Nanobody design against a Bradymonadales serine/threonine protein kinase

The surface covered by the starting nanobody took in strands, loops and part of a helix on the target, a serine/threonine protein kinase from Bradymonadales, possibly represented by just one domain. It offered mostly small or polar side chains, with a few charges and a little exposed hydrophobic area. Every structure and binding outcome here came from computation rather than experiment.

Target sequence: MIFRSNCLLKRALLGSLLAISLSTAACADFQITTPDQMVEVSKTKDTAADYVAMTHHGVVVRAQTFEVGESRGADAPPASLEFWEQAVMERMRTRGGYALLEKSDIEAASGEKGLRFEFGRDQNGAPYRYTVALFVTDERIHLIEAGGRQDRYDEATAAVDQALESYVIKR

Starting nanobody: QVQLQESGGGLVQPGGSLRLSCAASGFTSSLNFMRWYRQAPGEEREFVAFIGVGTDDTNYADSVKGRFTISRDNGKNTLYLQMNSLKPEDTAVYFCVANDKSSGKSWGQGTQVTVSS

The predicted pose of the binder on its target:
């Protein structure tokens, strides 16, 4: 199943003050296919994620995007893969206590190149795995994250990889 | 399972044009998107172009943008790549790739494009 961001409701829900989505049918910034082993979860008002899916054993895949670059003003976050690579490393290692296990290149289904980070953390004898896929375009960053207990994550690796490989950046 | 067959490759002079075709057959009802990749001798496979099935959203590698056009035949499972202003560096085997929601990626056998004077 192909799932789009909240912007798929843009015309039907545009009685709200989200006038930016009125300007384009493309306020959907990505597509991602939910793997058969996962169930897409309804967004809550407390989450920043644009997409959430999970296995019944609690392995979660989430996606979110942010606007970046000079079109946001002189002090806007840069449209630089190097800058956002460092931001991911700081969030995960410094604030999250995760160790970097592997960093590799990744390609979105639509062809954009990005970075994939594999992280691990041992917390109270319960090791955790966390994957971050990062793409940076001139106007947006895309973060696709997957995480869970290591034993459950290992069982779900094929599904996580399938979800990441299905990620389409919309322009 | 989707089966893909490319055609339309050949020898062309620099500045020339070719149109590649990719016929998709088999269980095609759940295709999400289709792509073209290419591989030159001694190189890794390289993304060329993307098209979404149903949406017709497109994307291109920077090296081909403005020269190549990906398209689909409505109502048929045929993918095209129109290649204009060809350069020697476009010489490669070109592969059609289809992504299916259920079974994942399928690759064609490839068609050779050679750009040489």
């Amino acid at each position: 199943m192909i799932f789009r961001s909240n912007c798929l409701l843009k015309r039907a829900l545009l009685g709200s003050l989200l006038a930016i989505s009125l300007s384009t049918a493309a306020c959907a910034d990505f597509q991602i296919t939910t793997p058969d082993q996962m169930v897409e979860v309804s967004k809550t008002k407390d989450t920043a994620a644009d997409y959430v899916a999970m296995t019944h054993h609690g392995v979660v895949v989430r996606a979110q995007t942010f606007e970046v670059g000079e079109s946001r003003g002189a002090d806007a976050p840069p449209a630089s893969l190097e800058f956002w690579e460092q931001a991911v490393m700081e969030r995960m290692r410094t604030r999250g206590g995760y160790a970097l296990l592997e960093k590799s290149d990744i390609e979105a289904a639509s062809g954009e190149k990005g970075l994939r980070f594999e992280f691990g953390r041992d917390q109270n004898g319960a090791p955790y795995r966390y994957t971050v896929a990062l793409f940076v375009t001139d106007e947006r960053i895309h973060l696709i994250e997957a995480g869970g207990r290591q034993d459950r994550y290992d069982e779900a690796t094929a599904a996580v990889d399938q979800a990441l490989e299905s990620y389409v950046i919309k322009r | 399972q989707v089966q893909l067959q490319e055609s339309g490759g050949g020898l062309v002079q620099p500045g020339g044009s070719l149109r590649l075709s990719c016929a998709a057959s088999g269980f095609t009802s759940s295709l999400n998107f289709m792509r073209w990749y290419r591989q030159a001798p001694g190189e890794e496979r390289e993304f060329v172009a993307f098209i979404g099935v149903g949406t017709d959203d497109t994307n291109y590698a920077d090296s081909v943008k403005g020269r190549f056009t990906i398209s689909r035949d409505n109502g048929k499972n045929t993918l095209y790549l129109q290649m204009n202003s060809l350069k020697p560096e476009d010489t490669a085997v070109y592969f059609c790739v289809a992504n299916d929601k259920s079974s994942g990626k399928s690759w064609g056998q490839g068609t050779q494009v050679t750009v040489s004077s």

Residues are numbered sequentially along each chain, not by an antibody numbering scheme. Each trial mutated the parent, meaning the best design up to that point, and was compared with it.

1. F50->V changed a CDR2 residue whose ring lay against target A109, S110 and V168. The modeled complex suggested that the mutation loosened binding, and the parent was kept. The variant could not be placed reliably on the target. Valine was probably too short to cover the patch that the ring had reached.

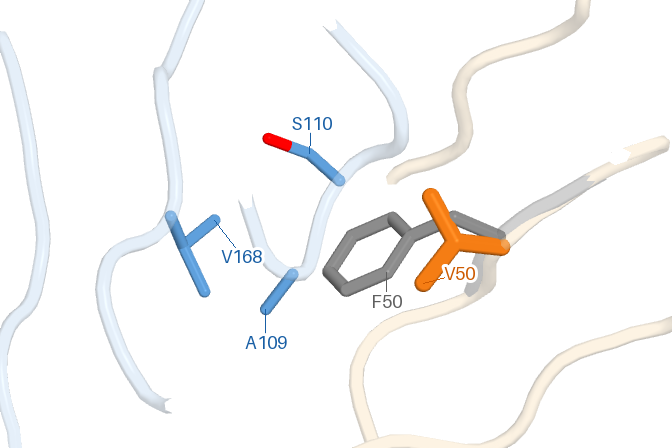
F50->V near target A109, S110 and V168, with the variant laid onto the parent's pose; in the close-ups the old side chain is gray, the new one orange and target residues blue. These views use one predicted model apiece and draw its polar contacts as dashes; only those that persist from model to model count as bonds in the text.

2. F50->W put a larger aromatic in place of the same ring over target A109, S110 and V168. Predicted binding deteriorated relative to the parent, which stayed. Again no dependable binding pose emerged. Taken with valine, this suggested that the site needed a particular size and shape, with the indole perhaps too bulky.

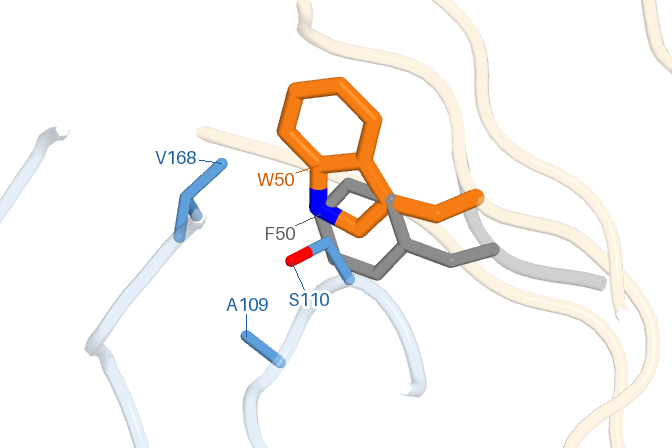
F50->W with target A109, S110 and V168.

3. N32->V removed a CDR1 amide that hydrogen-bonded to target T33. The variant was predicted to bind far more avidly than the parent and became the new parent. V32 only grazed target Q31 and T33, so direct contacts did not explain a gain this large. A β-branched side chain may have steadied the loop, or spared it the cost of stripping water from an amide.

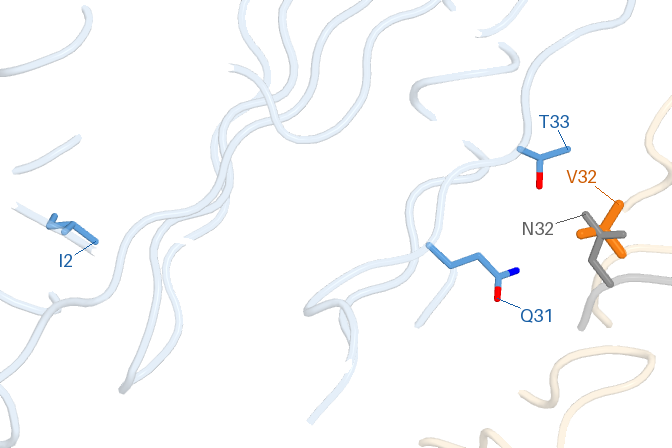
N32->V with target I2, Q31 and T33.

4. S102->Y enlarged a CDR3 serine that made only glancing contact with target D36. With tyrosine installed, the nanobody was expected to be an inferior binder, and the mutation was dropped. Y102 did rest against D36, but an aromatic ring is a poor partner for a carboxylate and may have screened it from water without compensation.

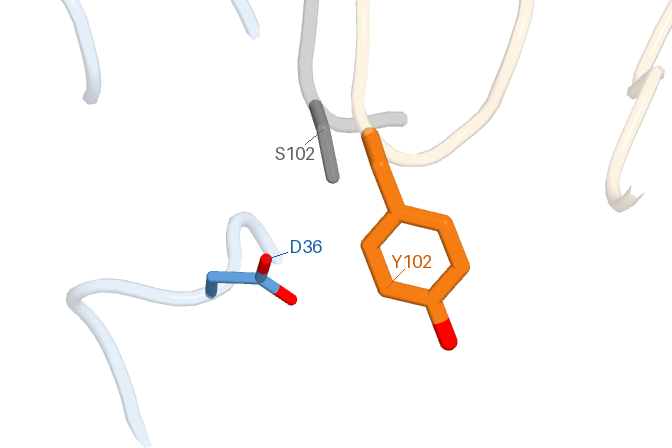
S102->Y with target D36.

5. F33->E placed a charge in CDR1, where the binder's phenylalanine sat against target A109 and S166. Against the parent, the prediction was much weaker binding, so F33 stayed. The model found no convincing arrangement for the complex. The mutation probably both removed a broad nonpolar contact and pushed a carboxylate against an uncharged patch.

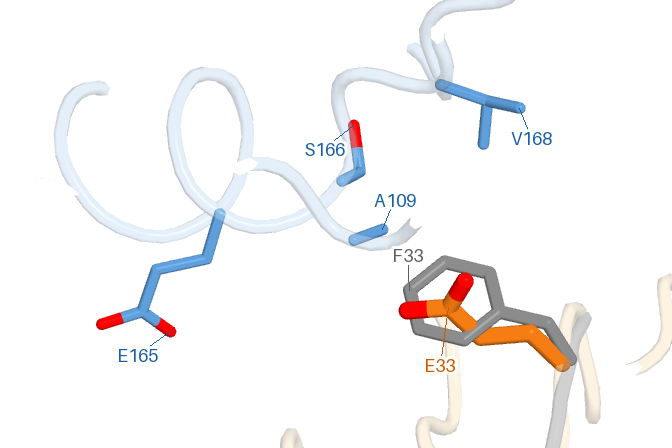
F33->E near target A109, E165, S166 and V168, with the variant laid onto the parent's pose.

6. N99->F altered a CDR3 residue that had no consistent contact with the target. The modeled complex suggested tighter binding, and the mutation was carried forward. F99 settled against target Q162, E165 and S166, while binder K101 gained a salt bridge to target D36. Even polar side chains have carbon stems, and the ring probably used these along the helix and the loop after it.

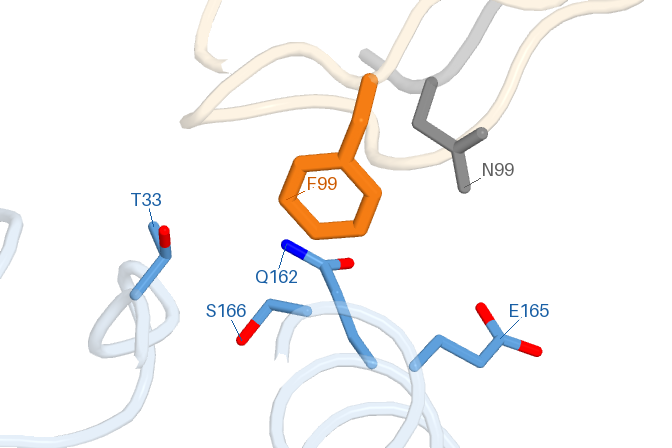
N99->F with target T33, Q162, E165 and S166.

7. K105->L replaced a CDR3 lysine that just brushed target E165. Predicted binding improved, and the variant became the parent. L105 made fuller contact with E165. Although their charges were opposite, the lysine had formed no salt bridge with this glutamate, so leucine likely gave up little while covering its aliphatic portion.

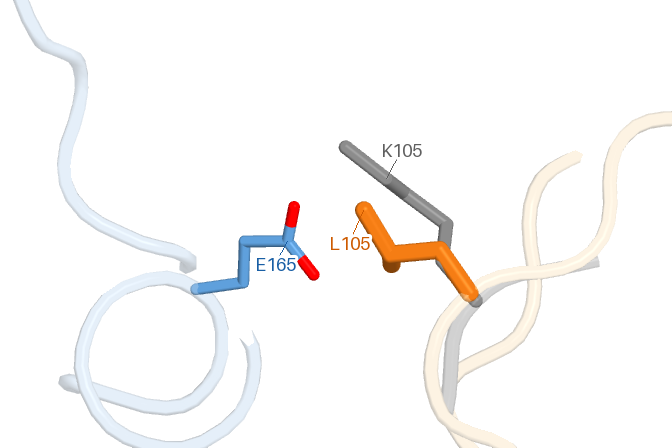
K105->L with target E165.

8. K101->R exchanged one basic residue for another in CDR3. The lysine hydrogen-bonded to target S23, leaned on T33 and made a backbone hydrogen bond to Q162. The variant was predicted to bind about as well as the parent, which was retained. R101 lost the S23 bond but preserved the T33 and Q162 contacts, suggesting that the long stem and backbone mattered more than the charged tip.

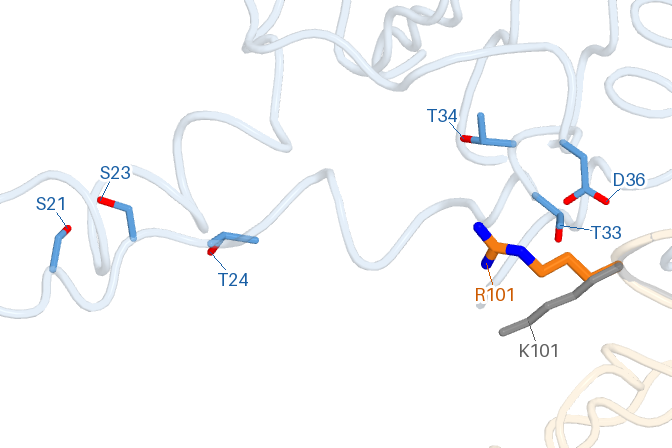
K101->R with target S21, S23, T24, T33, T34 and D36.

9. V32->N restored the original CDR1 residue in place of a valine that lightly touched target Q31 and T33. With asparagine back, the nanobody was expected to be a poorer binder, so V32 remained. N32 now hydrogen-bonded to target T24. Valine had thus been favored in two backgrounds, which implied that the amide's hydrogen bond did not repay its cost in desolvation or loop shape.

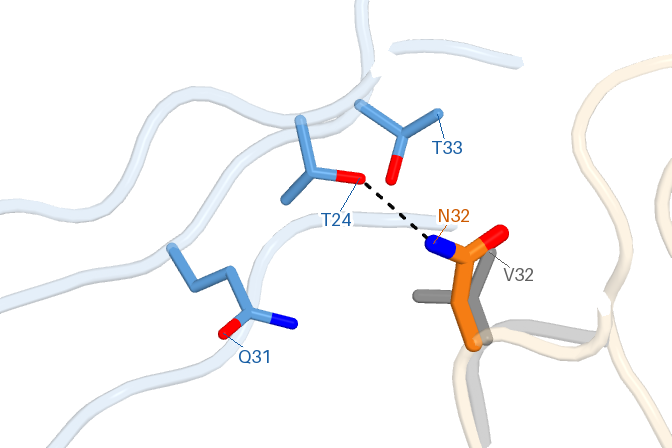
V32->N with target T24, Q31 and T33.

10. F99->N reverted the CDR3 ring, which by then lay against target T33, Q162, E165 and S166. Compared with the parent, computed binding was far weaker, and F99 was kept. The variant had no trustworthy pose, although earlier designs with N99 had docked. One possibility was that binder L105, added since, was useful only with F99 present.

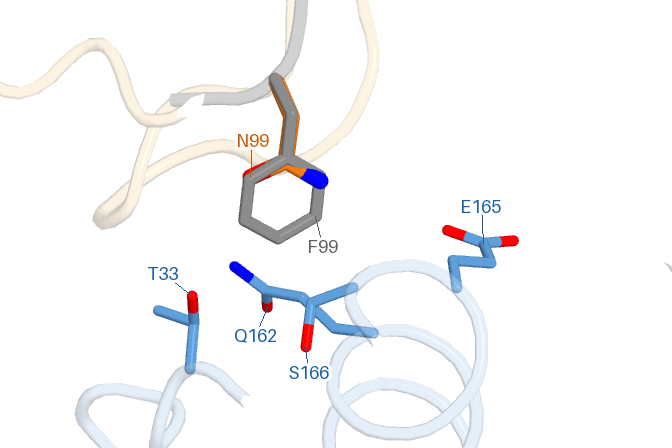
F99->N with target T33, Q162, E165 and S166.

11. R35->I removed a CDR1 arginine that hydrogen-bonded to the backbone of target A109. The modeled complex suggested greatly loosened binding, and the parent stood. The nanobody adopted a different pose, with I35 against target M54. Isoleucine has no side-chain hydrogen-bond donor, so the shift suggested that the arginine had helped fix the binder's orientation.

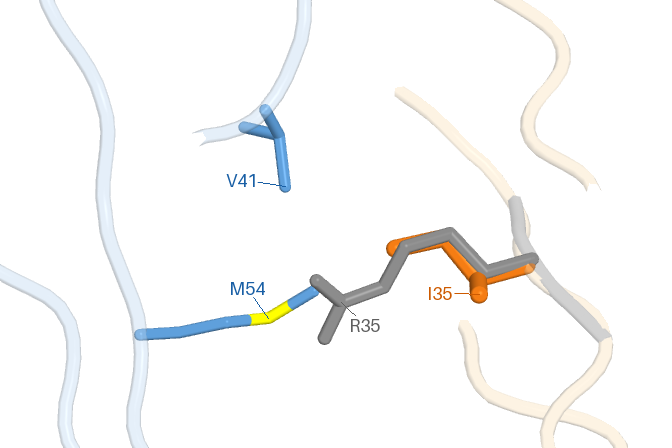
R35->I with target V41 and M54, with the old binder laid onto the new pose.

12. L31->I swapped isomers at a CDR1 position with no lasting target contact. Predicted binding was essentially unchanged, and the parent kept L31. I31 also stayed clear of the target, though binder framework residue F47 picked up a contact with target E107. A conservative change away from the interface presumably had little to disturb.

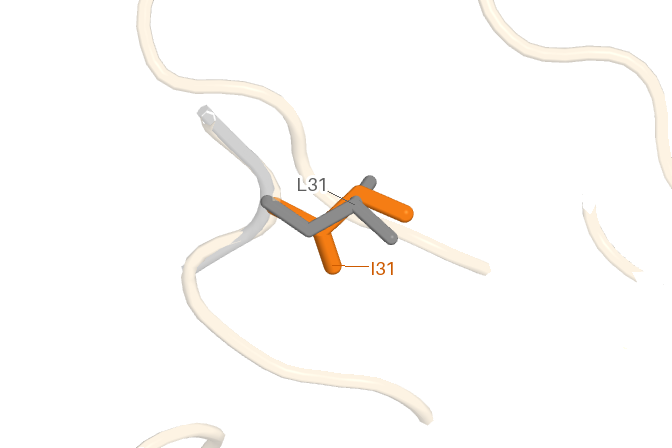
L31->I, with no target residue close enough to be drawn.

13. F50->Y added a hydroxyl to the CDR2 ring covering target A109, S110 and V168. The variant was predicted to bind about as avidly as the parent and was not adopted. Y50 covered the same residues and formed no new hydrogen bond. Set beside valine and tryptophan, both tried in the starting design, this pointed to a six-membered aromatic ring as the best fit.

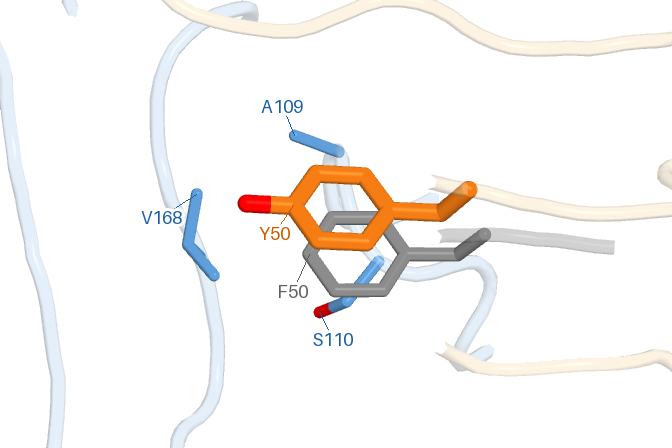
F50->Y with target A109, S110 and V168.

14. D57->R reversed the charge of a CDR2 aspartate that had formed a salt bridge with target K170 in the starting design but now hardly reached it. With arginine installed, the nanobody was expected to bind less well, so D57 stayed. R57 lay against K170, and repulsion between the positive charges probably outweighed the added contact.

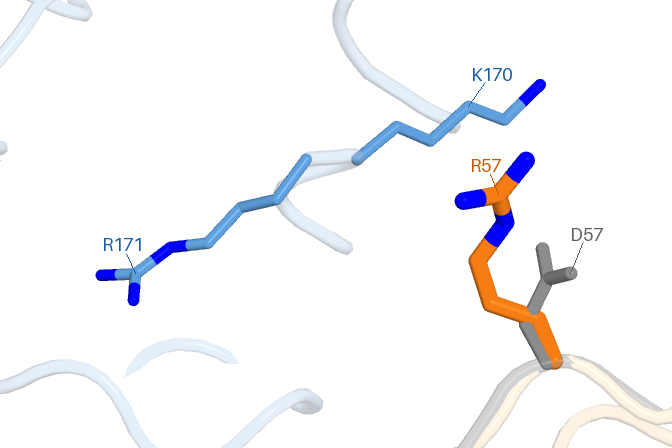
D57->R with target K170 and R171.

15. F99->Y added a hydroxyl to the CDR3 ring resting on target T33, Q162, E165 and S166. Against the parent, the prediction was weaker binding, and the mutation was discarded. Y99 kept those contacts and hydrogen-bonded to the backbone of Q162, while binder F47 gained contact with target E107. The contacts did not explain the loss, though burying the hydroxyl may have cost more than its bond returned.

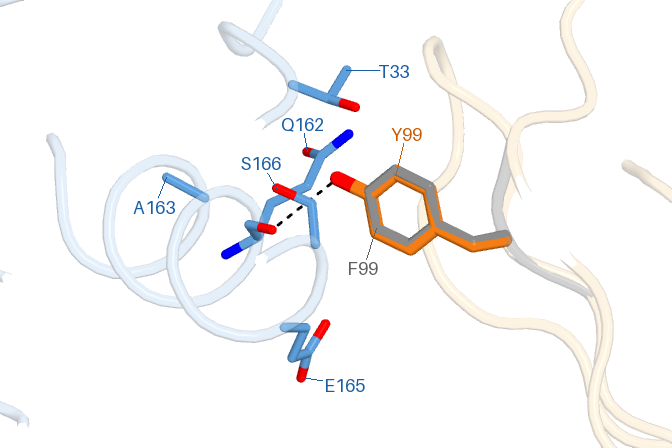
F99->Y with target T33, Q162, A163, E165 and S166.

The best design overall carried N32->V + N99->F + K105->L. It was predicted to bind far better than the starting nanobody, and its interface was modeled with confidence.

Final nanobody: QVQLQESGGGLVQPGGSLRLSCAASGFTSSLVFMRWYRQAPGEEREFVAFIGVGTDDTNYADSVKGRFTISRDNGKNTLYLQMNSLKPEDTAVYFCVAFDKSSGLSWGQGTQVTVSS

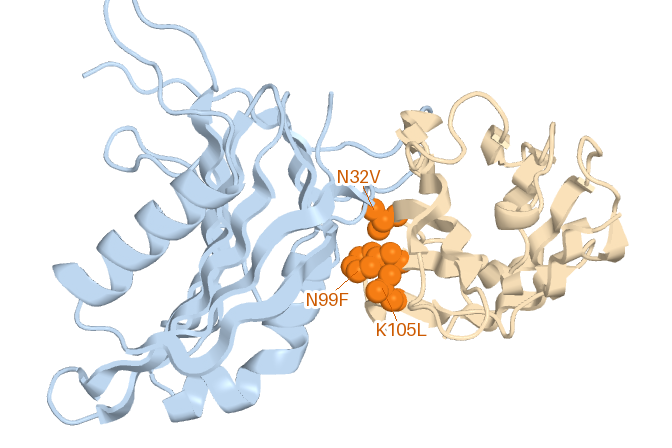
The whole final complex, with the target pale blue, the binder pale orange and the side chains that differ from the start as orange spheres.

The predictions favored aromatic rings laid over this target's small side chains and the carbon stems of its polar ones. Binder F33 covered target A109, S166 and V168, and either phenylalanine or tyrosine at binder position 50 covered A109, S110 and V168. Along the target helix, phenylalanine was preferred at binder position 99, with leucine at 105 against target E165. Valine was favored over asparagine at binder position 32 despite making little contact.

Among the binder's polar residues, the models favored keeping R35 for its bond to the backbone of target A109, and accepted lysine or arginine at 101. Binder S102 hydrogen-bonded to target D36 in the final design. Binder Y37, F47 and N59 also engaged the target stretch from E107 to G111, but were never mutated, so their preferences remained untested.

In the binder, the predictions argued against an acid at 33, isoleucine at 35, valine or tryptophan at 50, asparagine or tyrosine at 99, a bulky ring at 102, and a positive charge at 57 facing target K170.